The target was a bacterial response regulator.

Target sequence: MAMPLLVSVVDDDESVRESLPDLLKEFGFAVQAFSSAKEFLASGDVDSTRCLILDIAMPGMSGPDLQRELVQRGQPIPIIFITAHGDVTDRPRLIRLGAVECLFKPFSEAALLKALNAALLGR

Starting antibody Fv, numbered sequentially along each chain: VH: QVQLQESGAGLVKPSETLSLTCGVAGGSSNIPIYSWIRQPPGKGLEWIGEIFKSGMTLYNPSLKSRVTISVDTSKSQFSLKLSSVTAADTAVYYCARYDINPYRGEKNTYWGQGTLVTVSS VL: DIQMTQSPSILSASVGDRVTITCRASQSVYNYVAWYQQKPGKAPTLVIYDASRLASGVPSRFSGTESGTEFTLTISSLQPDDFATYYCQQLFDAPLTFGQGTKLEIK

This is the structural model for those sequences.
Amino acid sequence: MAMPLLVSVVDDDESVRESLPDLLKEFGFAVQAFSSAKEFLASGDVDSTRCLILDIAMPGMSGPDLQRELVQRGQPIPIIFITAHGDVTDRPRLIRLGAVECLFKPFSEAALLKALNAALLGR
Amino acid sequence: QVQLQESGAGLVKPSETLSLTCGVAGGSSNIPIYSWIRQPPGKGLEWIGEIFKSGMTLYNPSLKSRVTISVDTSKSQFSLKLSSVTAADTAVYYCARYDINPYRGEKNTYWGQGTLVTVSS
Amino acid sequence: DIQMTQSPSILSASVGDRVTITCRASQSVYNYVAWYQQKPGKAPTLVIYDASRLASGVPSRFSGTESGTEFTLTISSLQPDDFATYYCQQLFDAPLTFGQGTKLEIK
């Protein structure tokens, strides 16, 4: 039996941390959720994370700051950014940061699954 | 290996629309961003704009009202239209593809060979 | 618009020399800077991405560094194939502006 792929969620919004993991588990993933980028970096889950769902605007270390830190550490992970505010300018910049996709909250189950498939099947 | 080739008319009359197509051959699992860049003879490079896989576009504000970039994934092509051209639009036009490997963080930029478009009456 | 001010405009050097080309951004662009080499009549080719990372197939004598808003391209021992025009480009925010170019020519 293959182990489920680990998807990590980093978002300072409690409602995201409460709801998104349940949906990801319904899709068949193992899930860990973190309230901050620093919490994720301090965890034992960085190297085992196959896809990172990452809020853009967080206090302290932002989503893009976390991505840069992971690259600097030699630990690149496919990233799907999420944002509460739709801004066409933000999406181009996020793709240039190396994001697989950027989803605007609220996003559909279909949009999320499509983004996850892109992140995991392009390995 | 990704390969790009520009095609289109090399001579365009003032006030008309410059129209170019870029054929894309080869592929990868990388995230592509397609762009157009131009270079007036003897001068530097000017970014015209880009189009993402989603169809979202960004344009140089200096050209925004005159530029349309589009993609036709069924034909593996993307295109540039620049309306109301003047002699100032004479340049070598390059299509380009910016590739991002999301697993290794590696990036590449692939360029077409360039095509000279002259705006002359 | 973010301006990329590139210097020098022309650089004369001999084979074997160490040369440095500088590009300064008008505001922070983090490490989102690329360097391109262009030979006469040819398309540009990527040399450096993300300010300091060597593009695939590029010789190790090329390197890039950053300090704040200042970015450098260095060729440690100039070879005949390296005489070309070099451009920096910021890829942080549209329009994705280029520097004016540096023509590297034989002394």
């Amino acid at each position: 039996m293959a182990m489920p792929l680990l998807v990590s969620v980093v978002d300072d919004d409690e409602s995201v941390r409460e709801s998104l993991p349940d949906l990801l588990k319904e899709f068949g993933f193992a899930v860990q959720a973190f309230s901050s980028a620093k919490e994720f970096l301090a965890s034992g889950d960085v190297d085992s994370t196959r896809c990172l769902i990452l809020d853009i605007a967080m206090p302290g270390m932002s989503g893009p700051d976390l991505q840069r830190e992971l690259v600097q550490r030699g630990q690149p992970i496919p990233i799907i950014f999420i944002t509460a505010h739709g801004d066409v300018t933000d999406r181009p910049r996020l793709i240039r940061l190396g994001a697989v996709e950027c989803l605007f909250k609220p996003f559909s189950e279909a949009a999320l699954l499509k983004a996850l498939n892109a992140a995991l099947l392009g390995r | 290996q990704v390969q790009l080739q520009e095609s289109g008319a090399g001579l365009v009359k003032p006030s008309e629309t410059l129209s170019l197509t870029c054929g894309v051959a080869g592929g990868s699992s990388n995230i592509p961003i397609y762009s157009w860049i131009r270079q007036p003879p003897g001068k530097g490079l000017e970014w015209i704009g880009e189009i993402f896989k989603s169809g979202m576009t960004l344009y140089n504000p200096s050209l925004k009202s005159r530029v349309t970039i589009s993609v036709d994934t069924s034909k593996s092509q993307f295109s540039l239209k620049l309306s109301s051209v003047t002699a100032a639009d004479t340049a070598v036009y390059y299509c380009a593809r910016y590739d991002i490997n999301p697993y290794r963080g590696e990036k590449n930029t692939y360029w077409g060979q360039g095509t000279l478009v002259t705006v002359s009456s | 618009d973010i301006q990329m001010t590139q210097s020098p405009s022309i650089l004369s050097a001999s084979v074997g020399d160490r040369v440095t080309i500088t590009c300064r951004a008008s505001q922070s662009v983090y490490n989102y800077v690329a360097w391109y080499q262009q030979k006469p009549g040819k398309a540009p080719t990527l040399v450096i991405y993300d300010a300091s990372r060597l593009a695939s197939g590029v010789p190790s004598r090329f390197s890039g560094t950053e300090s704040g808003t200042e970015f450098t391209l260095t060729i440690s021992s100039l070879q005949p194939d390296d005489f070309a025009t070099y451009y920096c480009q910021q890829l942080f925010d549209a329009p994705l502006t280029f520097g004016q170019g540096t023509k590297l020519e034989i002394k």

All structures and binding outcomes here were predicted by modeling the interface, not measured.

The first variant put phenylalanine in place of heavy-chain Tyr103 in CDR-H3 and was predicted to bind more weakly than the starting design, the initial incumbent. The tyrosine had rested against target Pro78, Gly122 and Arg123 and hydrogen-bonded to the backbone of Ala119 and Arg123. The variant could not be placed reliably, but the missing hydroxyl was a likely cause.

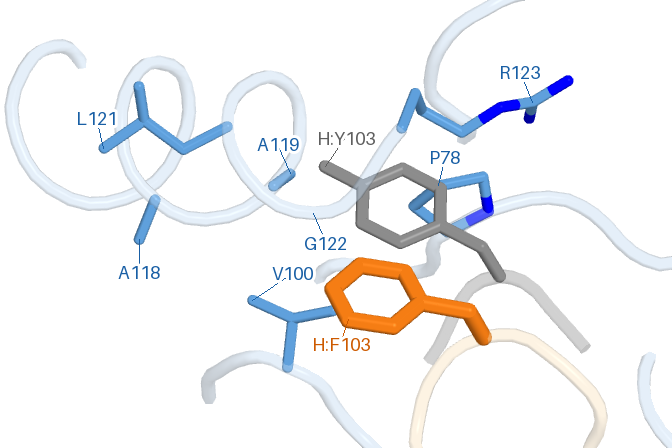
Phenylalanine (orange) in place of heavy-chain Tyr103 (gray), with target residues including Pro78, Ala119 and Arg123 in blue. The close-ups each come from a single predicted structure, whose polar contacts are dashed; the text goes by what most predictions agree on, which may be fewer bonds.

Tyrosine in place of heavy-chain Met56, glutamate in place of light-chain Tyr30 and aspartate in place of light-chain Leu91 gave much lower predicted affinity. Met56 in CDR-H2 had covered target Arg91 and Pro92, Tyr30 in CDR-L1 had met target Arg68, and Leu91 in CDR-L3 had grazed target Arg96. No dependable structure emerged to show which edit was responsible.

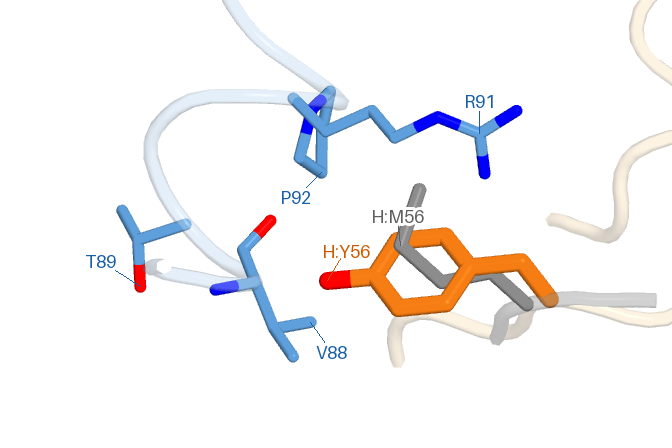
Tyrosine in place of heavy-chain Met56, overlaid on the incumbent's pose beside target Arg91 and Pro92.

The next variant combined asparagine in place of heavy-chain Ser54, threonine in place of heavy-chain Ile100 and valine in place of light-chain Leu91. It was predicted to weaken binding. Ser54 and Leu91 had only brushed the target, whereas Ile100 in CDR-H3 had lain against target Arg96 and Gly98. Smaller, polar threonine may have loosened that packing, though the new pose was uncertain.

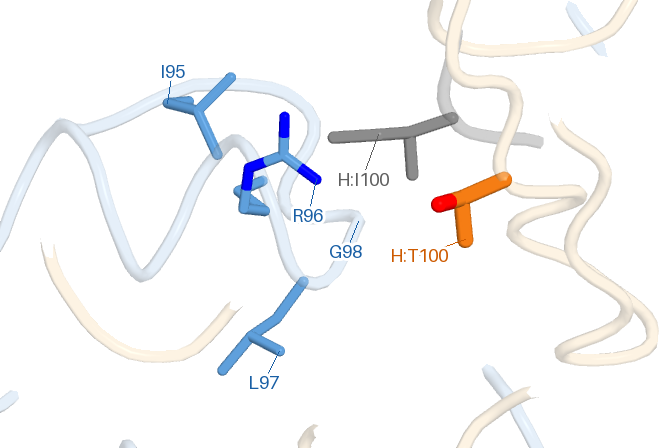
Threonine in place of heavy-chain Ile100, near target Arg96 and Gly98.

Tyrosine in place of heavy-chain Phe52, threonine in place of heavy-chain Ile100 and serine in place of light-chain Asp93 were together predicted to be very harmful. Phe52 in CDR-H2 had contacted target Pro92 and Ile95, and Asp93 in CDR-L3 had formed a salt bridge with target Arg93. Two nonpolar side chains became more polar and a charge vanished, but no reliable model separated these effects.

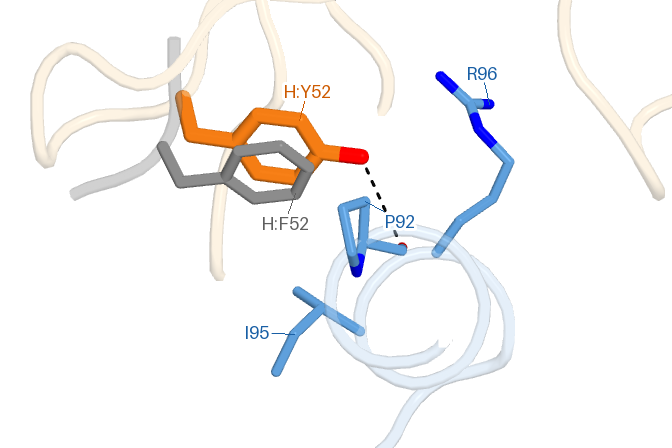
Tyrosine in place of heavy-chain Phe52, with target Pro92, Ile95 and Arg96.

Leucine in place of light-chain Tyr30 was predicted to be harmless but no improvement, so the incumbent stayed. Leucine scarcely reached target Arg68, which the ring had leaned on. Meanwhile, target Arg93 gained packing from light-chain Tyr32 and a hydrogen bond from the backbone of light-chain Phe92, perhaps offsetting the loss.

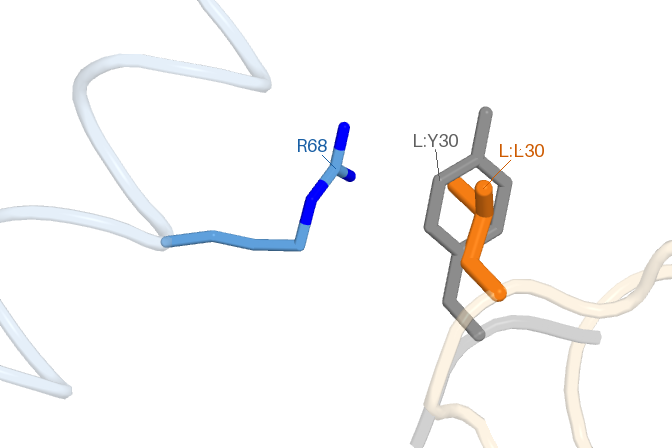
Leucine in place of light-chain Tyr30, beside target Arg68.

With tyrosine in place of heavy-chain Ser54 and serine in place of light-chain Asp93, predicted affinity was lower. Ser54 in CDR-H2 had just reached target Arg91. Either crowding there or loss of the salt bridge to target Arg93 could have mattered, but the new contacts were unresolved.

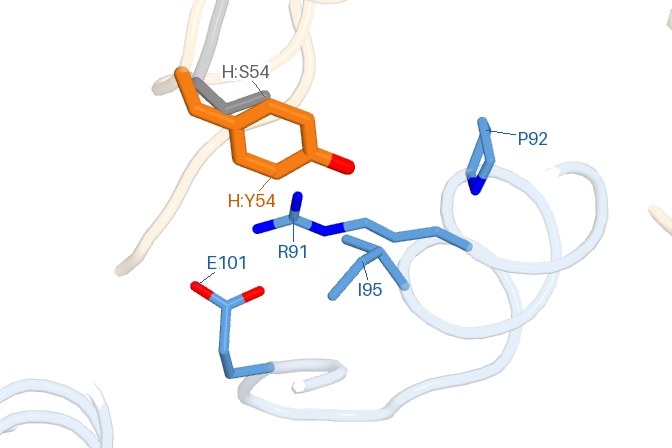
Tyrosine in place of heavy-chain Ser54, near target Arg91, Pro92 and Ile95.

A heavy-chain variant carried tryptophan in place of Ile33, aspartate in place of Glu50 and valine in place of Arg104, and was predicted to weaken binding greatly. Ile33 in CDR-H1 had touched target Ile95, Glu50 in CDR-H2 had made a salt bridge with target Arg96, and Arg104 in CDR-H3 had skimmed target Pro76. With no trustworthy pose, an oversized ring and an acid too short to reach were only possibilities.

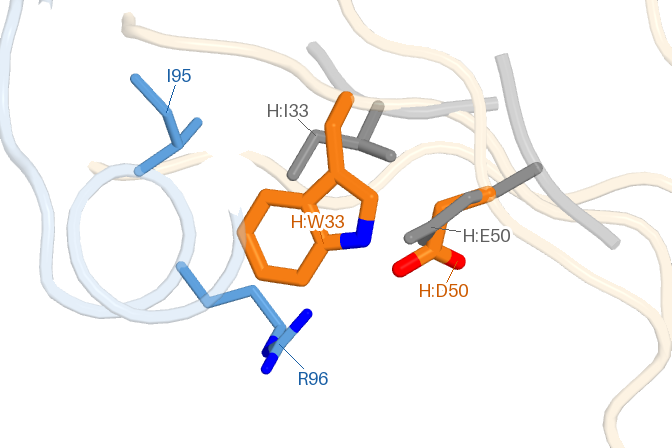
Tryptophan in place of heavy-chain Ile33 and aspartate in place of heavy-chain Glu50, with target Ile95 and Arg96.

Methionine in place of heavy-chain Ile100, alanine in place of light-chain Tyr30 and arginine in place of light-chain Tyr32 lowered predicted affinity sharply. All three original side chains had met the target, with Tyr32 in CDR-L1 hydrogen-bonding to target Arg68 and lying against Leu97. The new arginine may have repelled Arg68, although its placement was unclear.

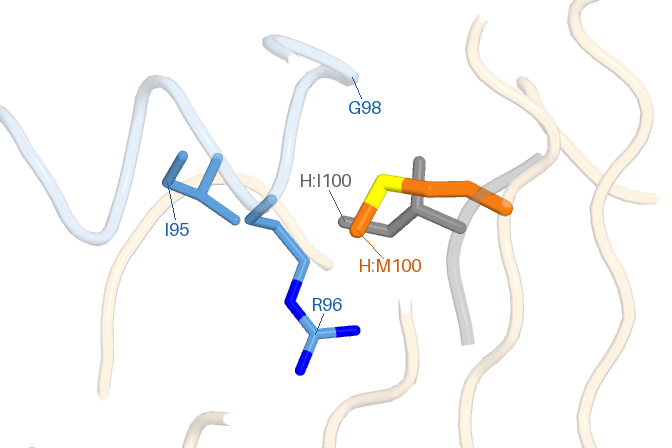
Methionine in place of heavy-chain Ile100, near target Ile95, Arg96 and Gly98.

Arginine in place of heavy-chain Met56 came with glutamine in place of both heavy-chain Pro102 and light-chain Leu91. The set was predicted to be very harmful. Pro102 in CDR-H3 had lightly touched target Ile77, Pro78, Gly98 and Val100. Glutamine may have suited that nonpolar patch poorly, and arginine may have repelled target Arg91, but the model was too uncertain to tell.

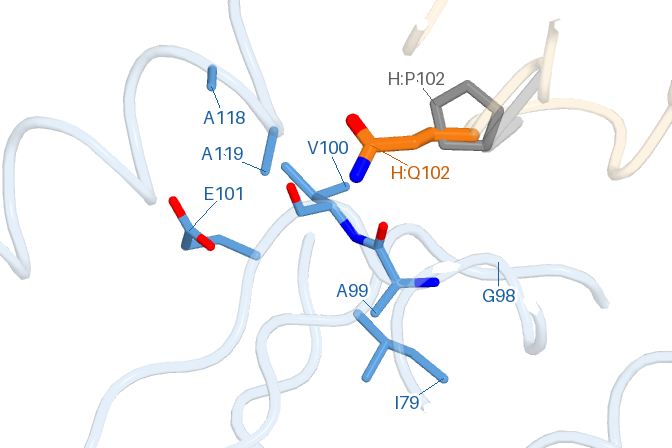
Glutamine in place of heavy-chain Pro102, overlaid on the incumbent's pose near target Gly98, Ala99 and Val100.

For serine in place of heavy-chain Tyr98 with lysine in place of light-chain Tyr32, predicted affinity was far lower. Tyr98 in CDR-H3 had made only marginal contact with target Arg96. The variant had no settled pose, but again a positive charge replaced the hydrogen-bond partner of target Arg68, suggesting repulsion.

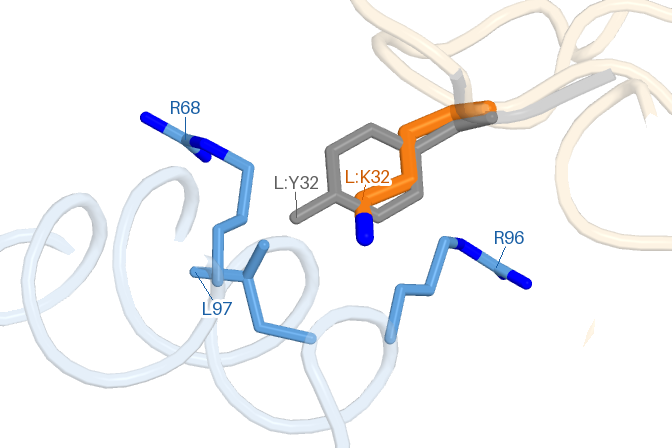
Lysine in place of light-chain Tyr32, overlaid on the incumbent's pose with target Arg68, Arg96 and Leu97.

Leucine in place of heavy-chain Tyr103 was predicted to weaken binding. Its contacts could not be established, but like phenylalanine it had no hydroxyl to offer the target backbone around Ala119 and Arg123. Both single edits suggested that hydrophobic bulk alone was insufficient here.

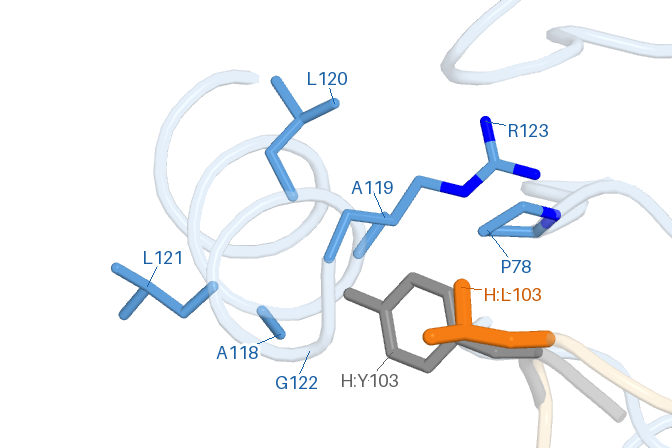
Leucine in place of heavy-chain Tyr103, near target Pro78, Ala119 and Arg123.

Tryptophan in place of heavy-chain Leu58 in CDR-H2 was predicted to strengthen binding greatly, and this variant became the incumbent. Leucine had reached only target Pro92, whereas tryptophan spanned Pro92, Arg93 and Arg96. Its broad ring probably suited both the proline and the arginines along this helix. Elsewhere, heavy-chain Glu50 and light-chain Tyr32 gained packing against target Arg96 and Arg68 respectively, while heavy-chain Ile33 and light-chain Leu96 lost theirs against target Ile95 and Arg96.

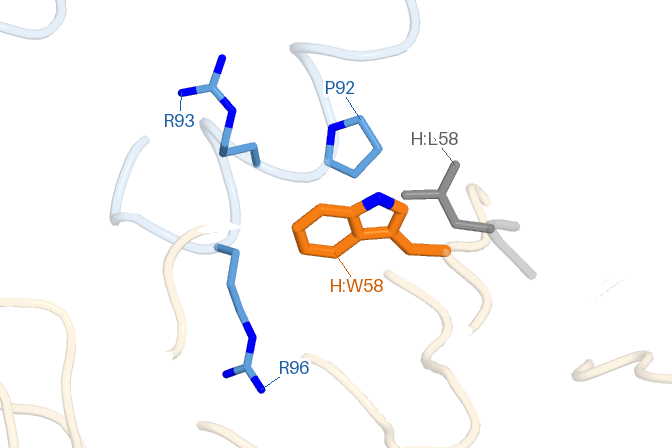
Tryptophan in place of heavy-chain Leu58, with target Pro92, Arg93 and Arg96.

On that background, tyrosine in place of heavy-chain Phe52 and alanine in place of heavy-chain Gly105 were predicted to be harmful and were not kept. The tyrosine preserved contact with target Pro92 and Ile95, and the CDR-H3 alanine settled against target Val71 and Pro76, where glycine had hardly touched. However, heavy-chain Glu50 and Trp58 lost packing against target Arg96, as did light-chain Tyr32 against target Arg68, which may have outweighed the gain.

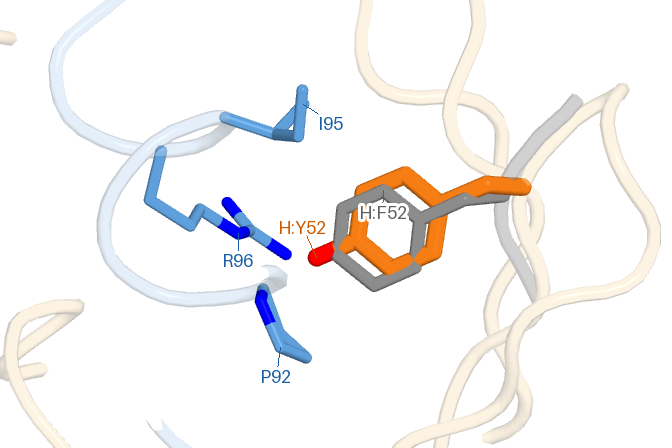
Tyrosine in place of heavy-chain Phe52, beside target Pro92, Ile95 and Arg96.

Phenylalanine in place of heavy-chain Tyr98, glutamate in place of light-chain Tyr30 and leucine in place of light-chain Tyr32 gave lower predicted affinity, leaving the incumbent unchanged. Phenylalanine maintained contact with target Arg96, glutamate formed a salt bridge with target Arg68, and leucine kept target Leu97 while trading Arg68 for Arg93. These and other gains apparently did not compensate for heavy-chain Trp58 losing its packing against target Arg93 and Arg96, and heavy-chain Glu50 against Arg96.

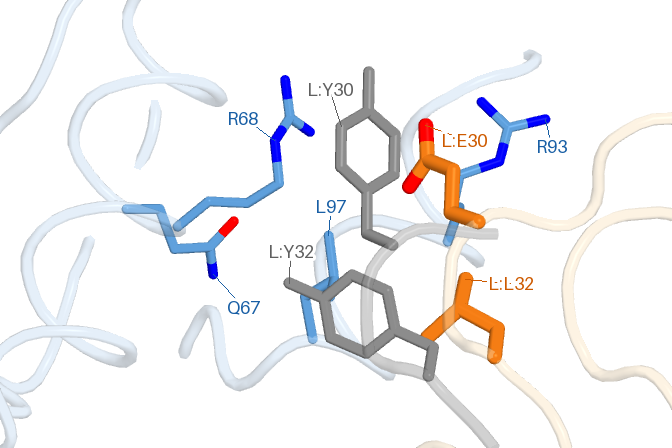
Leucine in place of light-chain Tyr32 and glutamate in place of light-chain Tyr30, with target Arg68, Arg93 and Leu97.

Valine in place of heavy-chain Pro102 and aspartate in place of light-chain Tyr32 were jointly predicted to be helpful, and both were carried forward. Valine sat against target Pro78 and Val100, as proline had in the incumbent. Aspartate exchanged packing against target Arg68 and Leu97 for a salt bridge with Arg68, which also gained a hydrogen bond from light-chain Asn31. Heavy-chain Glu50 lost packing against target Arg96. Charge pairing was a plausible source of the gain, though neither edit was tested alone.

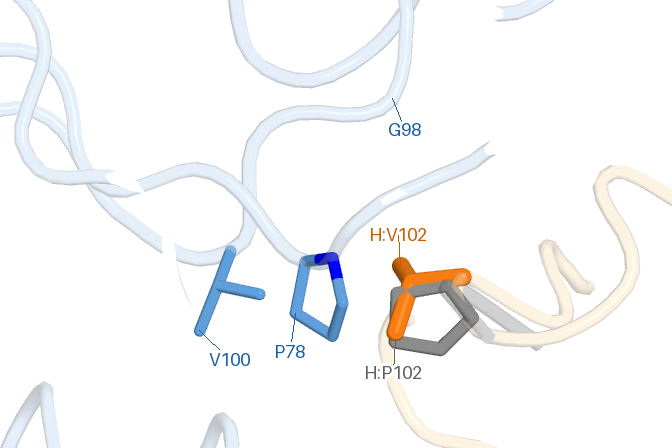
Valine in place of heavy-chain Pro102, near target Pro78, Gly98 and Val100.

A light-chain variant put aspartate in place of Tyr30, proline in place of Asn31 and tyrosine in place of Asp32. Predicted affinity was higher, making it the incumbent. All three old CDR-L1 residues had engaged only target Arg68. Now Asp30 supplied the salt bridge, plus a backbone hydrogen bond to Arg68 and a hydrogen bond to target Gln72. Pro31 met target Val71 and Gln72, and Tyr32 covered target Arg68, Val71 and Leu97. This wider footprint, with added heavy-chain packing, probably outweighed losses at target Arg93: its salt bridge with light-chain Asp93 and its contact with light-chain Phe92.

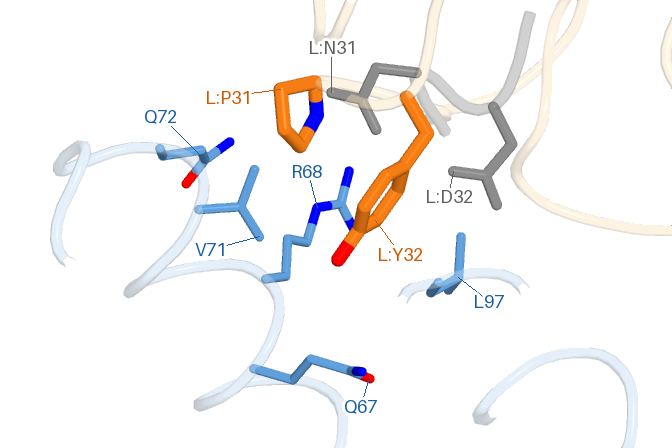
Tyrosine in place of light-chain Asp32 and proline in place of light-chain Asn31, with target Arg68, Val71, Gln72 and Leu97.

That variant was the best overall, with far higher predicted affinity than the start. It differed by heavy-chain Trp58 and Val102 and light-chain Asp30 and Pro31.

Final sequence: VH: QVQLQESGAGLVKPSETLSLTCGVAGGSSNIPIYSWIRQPPGKGLEWIGEIFKSGMTWYNPSLKSRVTISVDTSKSQFSLKLSSVTAADTAVYYCARYDINVYRGEKNTYWGQGTLVTVSS VL: DIQMTQSPSILSASVGDRVTITCRASQSVDPYVAWYQQKPGKAPTLVIYDASRLASGVPSRFSGTESGTEFTLTISSLQPDDFATYYCQQLFDAPLTFGQGTKLEIK

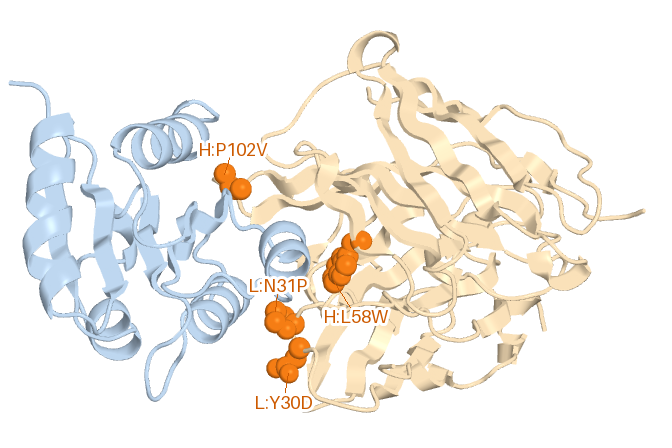
The final complex, with the target pale blue, the binder pale orange and side chains that differ from the start as orange spheres.

Overall, the predictions favored broad coverage of the target helix from Arg91 to Arg96. Tryptophan at heavy-chain 58 was the only edit predicted to help in isolation. Around it, heavy-chain Phe52, Met56 and Tyr98 supplied aromatic or nonpolar surface, and heavy-chain Glu50 paired with target Arg96. In CDR-H3, the predictions favored nonpolar side chains at 100 and 102 against target Gly98, Pro78 and Val100, and tyrosine at 103 to hydrogen-bond with the target's C-terminal backbone. Around target Arg68, they favored an acid supported by packing, best supplied by light-chain Asp30, Pro31 and Tyr32 together; a new salt bridge did not guarantee a predicted gain.

The clearest thing to avoid was a purely hydrophobic replacement for heavy-chain Tyr103. On the weaker evidence of combined edits, the predictions also disfavored a positive charge at light-chain 32, serine at light-chain 93, tyrosine at heavy-chain 52, threonine at heavy-chain 100, and changes that drew heavy-chain Trp58 away from target Arg96.